The surface this binder covers is made almost entirely of loops, with acidic, basic and nonpolar side chains lying close together. It belongs to SSC5D, a soluble scavenger receptor cysteine-rich domain-containing protein from the fish group Clupeocephala, and our sequence may represent just one domain.

Here is the target: GKEWCLFWTRIWTLNIRLVNGISTCSGRVEVFRDGQWGTVFDDGWDLTDAAVVCREMGCGDAIEAIGGAYFGQGAGQIFMGSVNCLGNETILSACESRRKGMYDHSKDAGVICDRK

And here is the starting binder, an antibody Fv: VH: EVQLQQSGAELVKPGASVKLSCTASGFTYTNSYNHWVKQRPEQGLEWIGRIYPSSGKTRYDPKFQGKATITADTSSNSAYLQVSSLTSEDTAVYYCARDDGTSDAMDYWGQGTSVTVSS VL: DIQMTQTTSSLSASLGDRVTISCRASQDIYNVLNWYQQKPDGTVKLLIYYADELQSGVPSRFSGSGSGTDYSLTISNLEQEDVATYFCQQGDYPPYTFGGGTKLEIK

Computed backbone of the complex, before any changes:
Amino acid sequence: GKEWCLFWTRIWTLNIRLVNGISTCSGRVEVFRDGQWGTVFDDGWDLTDAAVVCREMGCGDAIEAIGGAYFGQGAGQIFMGSVNCLGNETILSACESRRKGMYDHSKDAGVICDRK
Amino acid sequence: EVQLQQSGAELVKPGASVKLSCTASGFTYTNSYNHWVKQRPEQGLEWIGRIYPSSGKTRYDPKFQGKATITADTSSNSAYLQVSSLTSEDTAVYYCARDDGTSDAMDYWGQGTSVTVSS
Amino acid sequence: DIQMTQTTSSLSASLGDRVTISCRASQDIYNVLNWYQQKPDGTVKLLIYYADELQSGVPSRFSGSGSGTDYSLTISNLEQEDVATYFCQQGDYPPYTFGGGTKLEIK
């Protein structure tokens, strides 16, 4: 019914993913925006930000907010830089951030979650 | 119009602390960064750090970690720089500046506050 | 830290001249290069951001160019009010470092 459709809509509108990790609960953070996947810049990237990601992914608490493209360089636009999560956001895209223009992917941000 | 009004000049003794203020008008600190920049005559401009007042989240140049503390009070639309354990090297003009989040630049600057540390 | 270098510390020019101020970064800063003007009274204004974008309210005789590690600010048709010190600054990665400044005087 409609409730099942809403459930499906919420599931597959998940607009983040973790790439190149050792599990589905670690990796480079990528954000889907403007019809494409892009990355997050590690300037100011901290455990508060990582906790929002890990929670959004259903991956428990954050163990580490990691940068320097530890999980490899991504491609495309850097959709979120200077990320300023308060910690209570349900999704990463609700956190304040700035969009970066031209792109140094050697600074792509990642997370390690505790794998609930 | 966007303006940043800084507090007046300070004459302080070595070892003390000073707290400088920066009050915004023409905008509110809801989606903007407040930056602090130090200028000594022969040293040029040095970025000290920034705060995002809505969250209180800060970032500092490591050289100023532990020396400088940036805070904000959104109810008074103000940001503050505290410089501790003052030495002659802290004698400088300190600027606050706005970064409105749409560029990676400081688009409006305060008039500067002169701090003199004398023994 | 990304080092920003302005090799010319001072420069004299005549009214109406075209002057160019150079700035070099120690690594690629991906065009996140800003120019600021500091007047003799200490007033600081943003002129250019993202290497070549003119800030609102800044006269069109100011322009910026460059990419990678090499950037420049050009002032065409120099006016008396342009007497100032000009600083480049990278906004790519903190700490957001400044060049040493170039002082411009009218002779």
């Amino acid at each position: 019914g409609k409730e099942w459709c809403l459930f499906w809509t919420r599931i597959w509108t998940l607009n983040i993913r973790l790439v190149n990790g050792i599990s589905t609960c670690s990796g480079r953070v990528e954000v889907f925006r403007d019809g494409q996947w892009g990355t997050v810049f590690d300037d100011g990237w901290d455990l508060t930000d990582a906790a929002v990601v890990c929670r959004e992914m259903g991956c428990g608490d954050a163990i580490e907010a990691i940068g320097g493209a530890y999980f490899g360089q991504g491609a495309g636009q850097i959709f979120m830089g200077s990320v300023n999560c308060l910690g209570n956001e349900t999704i990463l895209s609700a956190c304040e951030s700035r969009r970066k223009g031209m792109y140094d992917h050697s600074k792509d941000a990642g997370v390690i979650c505790d794998r609930k | 119009e966007v303006q940043l009004q800084q507090s007046g000049a300070e004459l302080v003794k070595p070892g003390a602390s000073v707290k400088l203020s920066c009050t915004a008008s023409g905008f509110t600190y809801t989606n903007s960064y407040n930056h602090w920049v130090k200028q000594r005559p022969e040293q040029g401009l040095e970025w000290i750090g920034r705060i995002y007042p809505s969250s209180g989240k800060t970032r500092y140049d490591p050289k100023f970690q532990g020396k400088a503390t940036i805070t904000a009070d959104t109810s008074s639309n103000s940001a503050y720089l505290q410089v501790s354990s003052l030495t002659s090297e802290d004698t400088a003009v300190y600027y606050c500046a706005r970064d409105d989040g749409t560029s990676d630049a400081m688009d409006y600057w305060g008039q500067g506050t002169s701090v003199t540390v004398s023994s | 830290d990304i080092q920003m270098t302005q090799t010319t510390s001072s420069l004299s020019a005549s009214l109406g001249d075209r002057v160019t101020i150079s700035c070099r970064a120690s690594q690629d800063i991906y065009n996140v290069l800003n120019w600021y003007q500091q007047k003799p009274d200490g007033t600081v204004k943003l002129l250019i951001y993202y290497a070549d974008e003119l800030q609102s309210g800044v006269p069109s005789r100011f322009s910026g160019s460059g990419s990678g590690t090499d950037y420049s600010l050009t002032i065409s048709n120099l006016e008396q009010e342009d007497v100032a010190t000009y600083f480049c600054q990278q906004g790519d990665y903190p700490p957001y470092t400044f060049g040493g400044g170039t002082k411009l005087e009218i002779k």

Every structure we look at, and everything we conclude about binding, comes from computation rather than measurement. Residues are numbered sequentially along each chain, without an antibody numbering scheme. We compare each variant with the best design so far, which we call the reference.

## Light-chain Y93W

We begin in CDR-L3, where light-chain Y93 rests against the target's F41, D42, D43 and K107 and hydrogen-bonds to D42. Y93W gives it a larger ring system.

Predicted binding under Y93W is impaired, so we keep the tyrosine. The variant has no reliable pose from which to read contacts. Tryptophan lacks the hydroxyl and needs more room, and either could matter here.

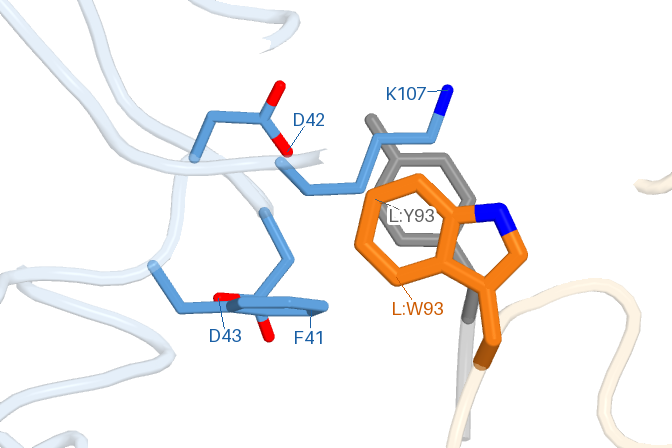
Light-chain Y93W beside target F41, D42, D43 and K107, with the old side chain in gray, the new one in orange and target residues in blue. Throughout, dashed lines are the polar contacts of just the one model drawn; some don't hold up in repeat predictions, and the text doesn't count them.

## Heavy-chain S54R

Over in CDR-H2, heavy-chain S54 only grazes the target's L86. S54R makes this side chain long and positively charged.

In simulations of the complex, the S54R variant is predicted to bind more favorably than the reference, and takes its place. The arginine forms a salt bridge with target E96, probably by reaching a charge that serine is too short to use.

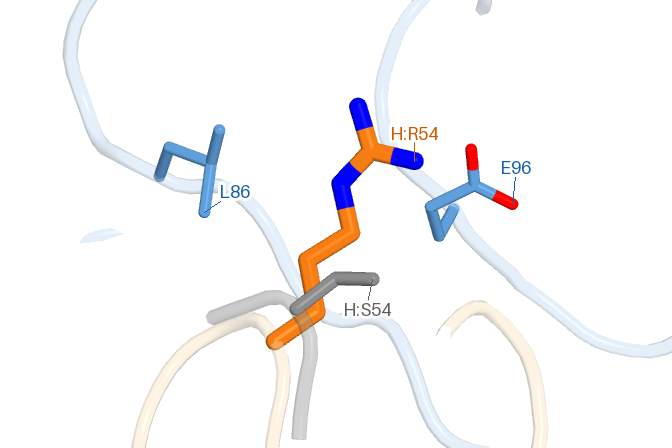
Heavy-chain S54R with target L86 and E96.

## Heavy-chain T102E

Heavy-chain T102, in CDR-H3, has no lasting contact with the target. T102E puts a negative charge there.

This mutation is classed as affinity-neutral in the prediction, and the reference stands. The glutamate finds no steady partner either, which may be why so little changes.

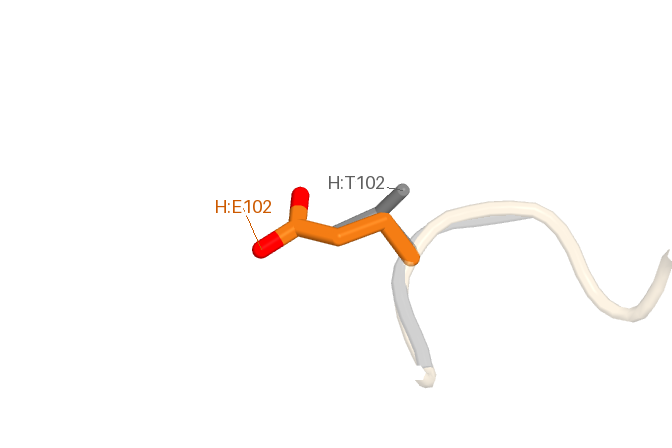
Heavy-chain T102E, with no target residue near enough to draw.

## Light-chain Y93E

We return to light-chain Y93, which lies against target F41, D43 and K107 and hydrogen-bonds to D42. This time the mutation is Y93E.

With Y93E in place, the binder is predicted to fall far short of the reference, and we discard it. No dependable pose emerges. Glutamate would remove the ring and bring a negative charge toward the target's aspartates. Since tryptophan also loses ground, the site seems to want tyrosine's particular combination of shape and hydroxyl.

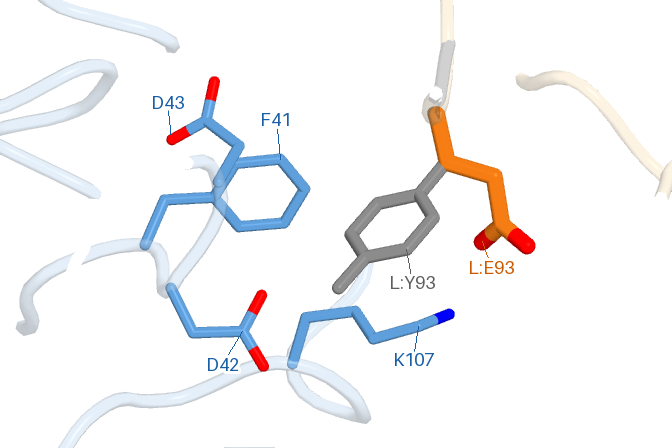
Light-chain Y93E, laid onto the earlier design's pose, with target F41, D42, D43 and K107.

## Light-chain Y30L

In CDR-L1, light-chain Y30 leans on the target's Y103 and D104. Y30L trades its aromatic ring for a branched aliphatic side chain.

Modelled binding under Y30L is severely impaired, and the tyrosine stays. The placement of this variant is too uncertain to describe, but a plausible reading is that leucine cannot replace the broad, flat face of the ring.

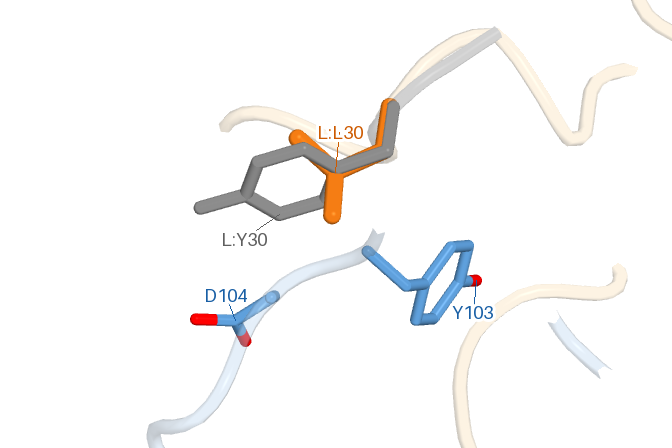
Light-chain Y30L, laid onto the earlier design's pose, with target Y103 and D104.

## Heavy-chain Y52H

Heavy-chain Y52 sits against target N84 and E96. Y52H offers them a smaller, more polar ring.

In the simulated complex, the Y52H variant is predicted to bind more favorably, and it becomes our reference. Histidine keeps those contacts and adds a hydrogen bond to E96. Nearby, heavy-chain N31 now touches E96 and hydrogen-bonds to the backbone of target S97. The smaller ring may let these loops settle together while placing a donor where the glutamate can use it.

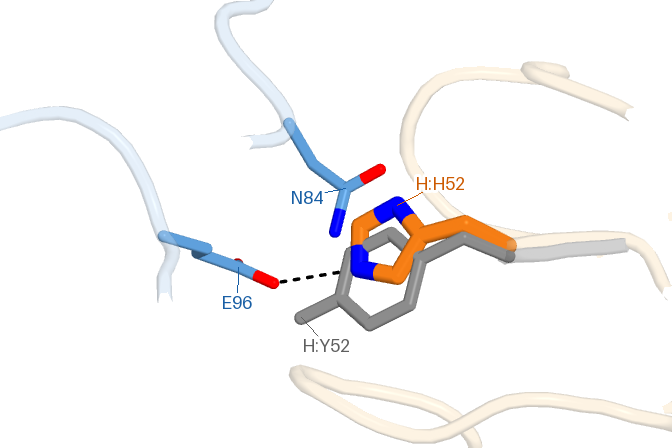
Heavy-chain Y52H with target N84 and E96.

## Heavy-chain S55T with light-chain Y30L

Now we take S55T/Y30L together. Heavy-chain S55 brushes target N84, C85 and L86, while light-chain Y30 still rests on target Y103 and D104.

The prediction classes this pair as affinity-reducing, and we adopt neither mutation. T55 makes firmer contact with N84 and L86, and L30 keeps the tyrosine's partners, so the contacts do not explain the loss. Its earlier showing makes Y30L the likelier cause.

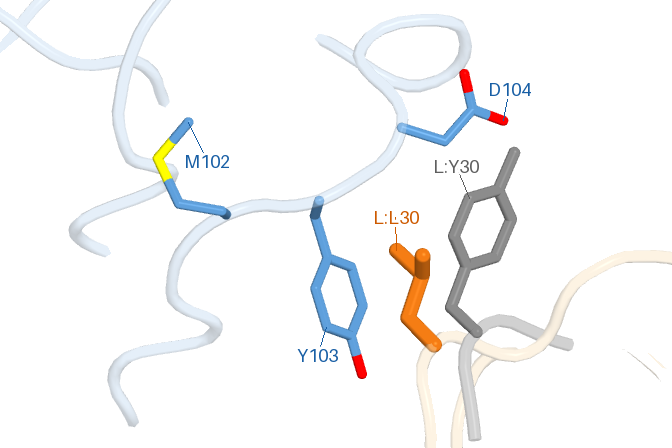
Light-chain Y30L with target M102, Y103 and D104.

## Light-chain G91A/D92Y

G91A/D92Y changes neighbors in CDR-L3. Light-chain G91 makes no steady target contact, while D92 touches target Y103 and hydrogen-bonds to it.

With G91A/D92Y in place, the binder is expected to outbind the reference, and both mutations go forward. A91 stays clear of the target, but Y92 lies against target F41, M102 and D104, with a hydrogen bond to D104. Light-chain Y30 shifts from Y103 to M102, and light-chain V32 also lets go of Y103.

An aromatic ring should suit this partly nonpolar patch, and removing a negative charge near target D104 may help. Still, alanine could be shaping the loop, so the credit belongs to the pair.

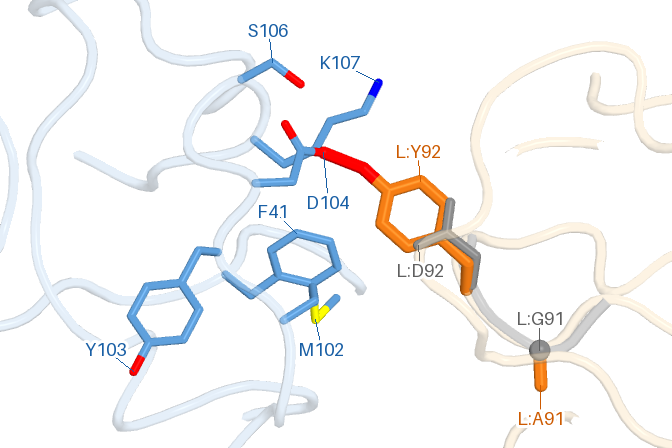
Light-chain G91A/D92Y with target F41, M102, Y103, D104, S106 and K107.

## Heavy-chain S55T

Here is S55T by itself, replacing the heavy-chain serine that skims target N84, C85 and L86.

Computed binding under S55T is essentially preserved, so the reference is unchanged. Threonine again nestles against N84 and L86, but its extra methyl group apparently adds too little to register. This supports our suspicion of light-chain Y30L in the earlier pair.

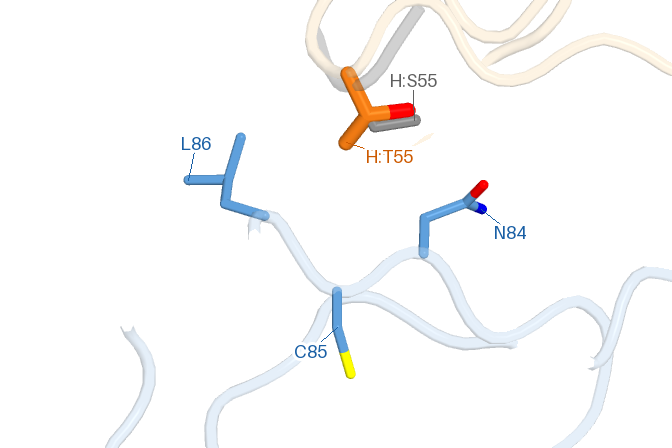
Heavy-chain S55T with target N84, C85 and L86.

## Heavy-chain Y33S/R50E

Heavy-chain Y33, in CDR-H1, hydrogen-bonds to target N84 and the backbone of S82, and rests against R98. Heavy-chain R50 at this stage only brushes target D43 and S82. Y33S/R50E shrinks the first and reverses the charge of the second.

In simulations, this variant is expected to bind about as favorably as the reference, and we do not carry it forward. S33 just grazes R98, and E50 has no steady partner. Heavy-chain R59, however, gains a hydrogen bond to target N84, which may offset some of what the tyrosine supplied.

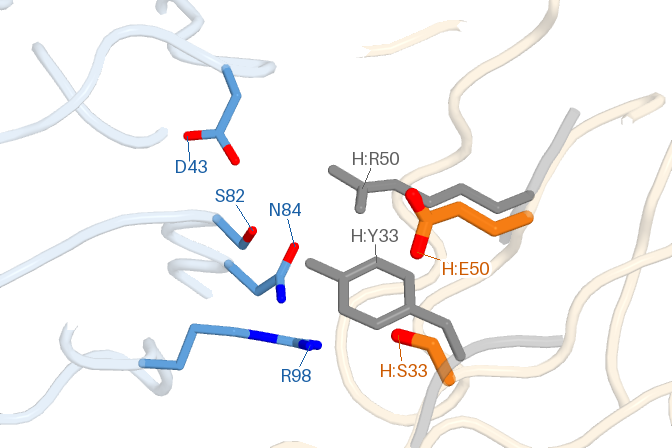
Heavy-chain Y33S/R50E with target D43, S82, N84 and R98.

## Heavy-chain T102E on the current reference

We revisit T102E, with heavy-chain T102 still making no lasting target contact.

Its predicted class is again affinity-neutral, and we keep the threonine. The glutamate remains unpaired, so the intervening mutations seem to have given it nothing new to reach.

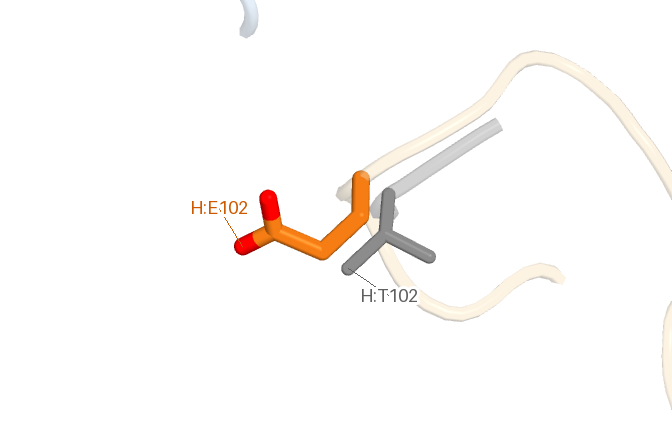
Heavy-chain T102E, with no target residue within drawing range.

## Heavy-chain Y29D/S55T/T102E

Y29D/S55T/T102E combines two familiar mutations with one in CDR-H1. Heavy-chain Y29 and T102 have no steady target contacts, and S55 lightly touches target N84, C85 and L86.

With all three in place, the binder appears in the model to outbind the reference, and replaces it. D29 makes no steady contact, T55 rests on N84 and L86, and E102 just reaches target R98. The backbone of heavy-chain N31 gains a hydrogen bond to R98, and light-chain P94 settles against target D43.

Added negative charge may suit the basic region around R98, or the loops may seat differently. S55T and T102E are each neutral alone, but we never see Y29D alone, so we cannot separate its effect from cooperation among the three.

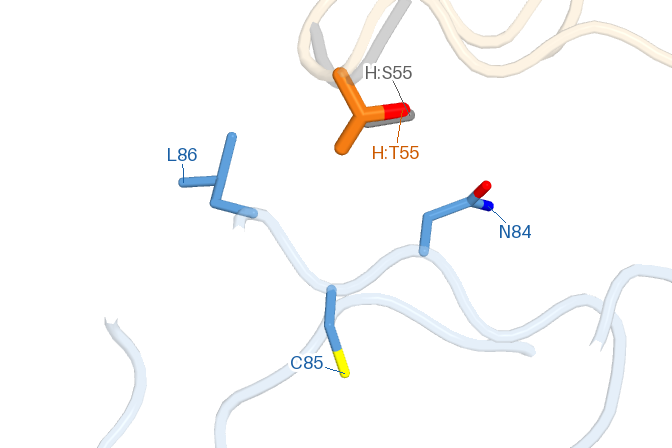
Heavy-chain S55T with target N84, C85 and L86.

## Heavy-chain K57Y

Heavy-chain K57 forms salt bridges with target D46 and the helical D49, and hydrogen-bonds to the backbones of G44 and V83. K57Y substitutes a neutral aromatic side chain.

Predicted binding under K57Y is greatly impaired, and lysine stays. The variant yields no trustworthy pose. Lysine's charged tip is well suited to carboxylates and backbone carbonyls clustered together, and tyrosine probably cannot satisfy them.

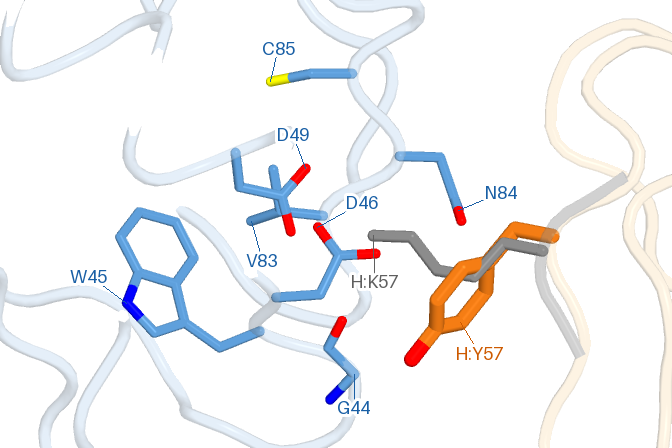
Heavy-chain K57Y, laid onto the earlier design's pose, with target G44, D46, D49, V83 and their neighbors.

## Light-chain Y30L/Y92R

Light-chain Y30 and Y92 both lie against target M102 and D104, and Y92 also touches F41 and hydrogen-bonds to D104. Y30L/Y92R replaces both rings.

In the simulated complex, this variant is predicted to bind far less favorably than the reference, and we set it aside. R92 forms a salt bridge with target D104 but gives up F41 and M102, while L30 only skims M102.

The heavy chain shifts as well. Its N31 and K57 gain hydrogen bonds to target N84, and its R50 swaps a backbone hydrogen bond at target D43 for a salt bridge. Heavy-chain Y33 loses contact with target S82, and heavy-chain D104 loses its salt bridge to target K100. The new polar contacts apparently cannot repay these losses. Because Y30L is costly by itself, we cannot say how much Y92R contributes.

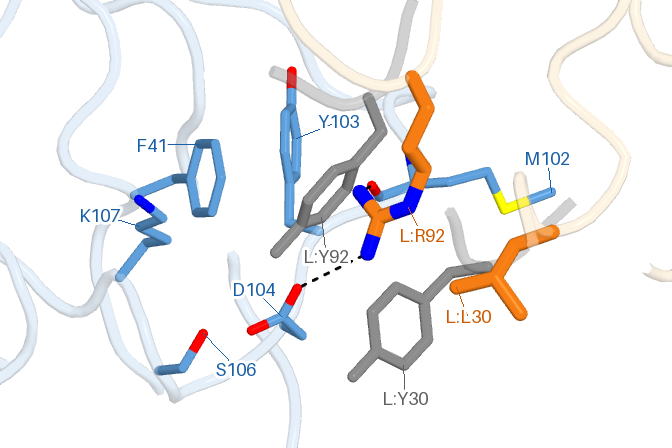
Light-chain Y30L/Y92R with target F41, M102, Y103, D104, S106 and K107.

## Heavy-chain Y33S

Now Y33S comes alone. In this reference, heavy-chain Y33 lies against target S82 and R98 and hydrogen-bonds to N84.

The mutation is classed as affinity-reducing in the prediction, so we retain tyrosine. Serine hydrogen-bonds to R98 but no longer reaches S82 or N84. The ring seems useful for spanning these loops, although the neutral Y33S/R50E result, on an earlier reference, suggests that its value depends on its surroundings.

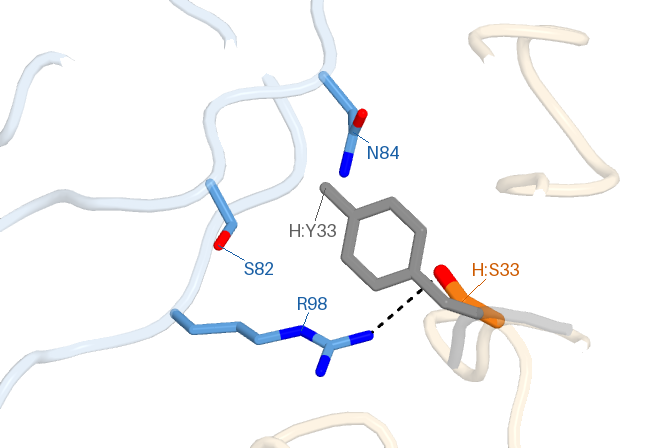
Heavy-chain Y33S with target S82, N84 and R98.

## Heavy-chain T55L

Heavy-chain T55 sits against target N84 and L86. T55L makes it larger and purely nonpolar.

With T55L in place, the binder is predicted to underperform the reference, and threonine stays. Leucine touches the same residues, but heavy-chain Y33 loses contact with target S82. Since serine and threonine are both tolerated, the extra bulk may be nudging the binder out of position.

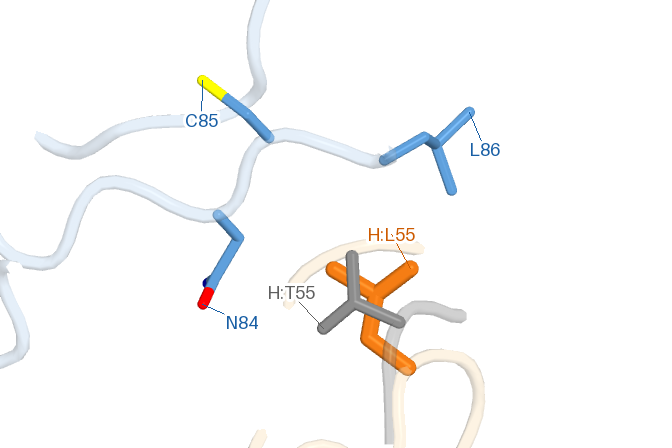
Heavy-chain T55L with target N84, C85 and L86.

## What this target wants

The best design overall is the reference established by Y29D/S55T/T102E. It carries heavy-chain Y29D/Y52H/S54R/S55T/T102E and light-chain G91A/D92Y. Its modelled interface is confident, and it is predicted to bind far better than the start.

Here is its sequence: VH: EVQLQQSGAELVKPGASVKLSCTASGFTDTNSYNHWVKQRPEQGLEWIGRIHPRTGKTRYDPKFQGKATITADTSSNSAYLQVSSLTSEDTAVYYCARDDGESDAMDYWGQGTSVTVSS VL: DIQMTQTTSSLSASLGDRVTISCRASQDIYNVLNWYQQKPDGTVKLLIYYADELQSGVPSRFSGSGSGTDYSLTISNLEQEDVATYFCQQAYYPPYTFGGGTKLEIK

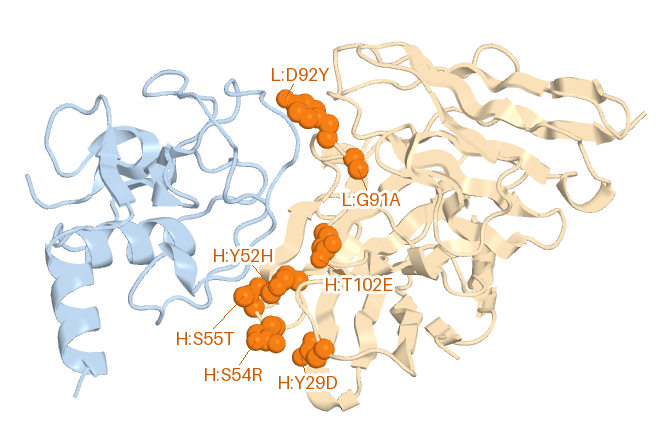
The whole final complex, with the target in pale blue, the binder in pale orange and side chains that differ from the start as orange spheres.

On the heavy chain, the predictions favor complementary charges and well-placed hydrogen bonds. They favor lysine at 57 for target D46 and D49, and arginine at 54 with histidine at 52 for target E96. Heavy-chain D99 and D104 pair with target R98, and the latter also with K100, though neither is varied here. Heavy-chain N31 and Y33 help hold the target's loops, with tyrosine preferred at 33 in this design, and position 55 is best kept small.

On the light chain, they favor tyrosines: Y30 and Y92 over target M102 and D104, and Y93 against target F41, D42, D43 and K107. Keep light-chain G91A/D92Y together, and likewise heavy-chain Y29D/S55T/T102E, since their predicted gains come as sets.

The predictions argue against removing the charge at heavy-chain 57, putting leucine at heavy-chain 55 or light-chain 30, and replacing light-chain Y93 with tryptophan or glutamate. Above all, they favor adding contacts while preserving the lysine anchor and the aromatic packing already in place.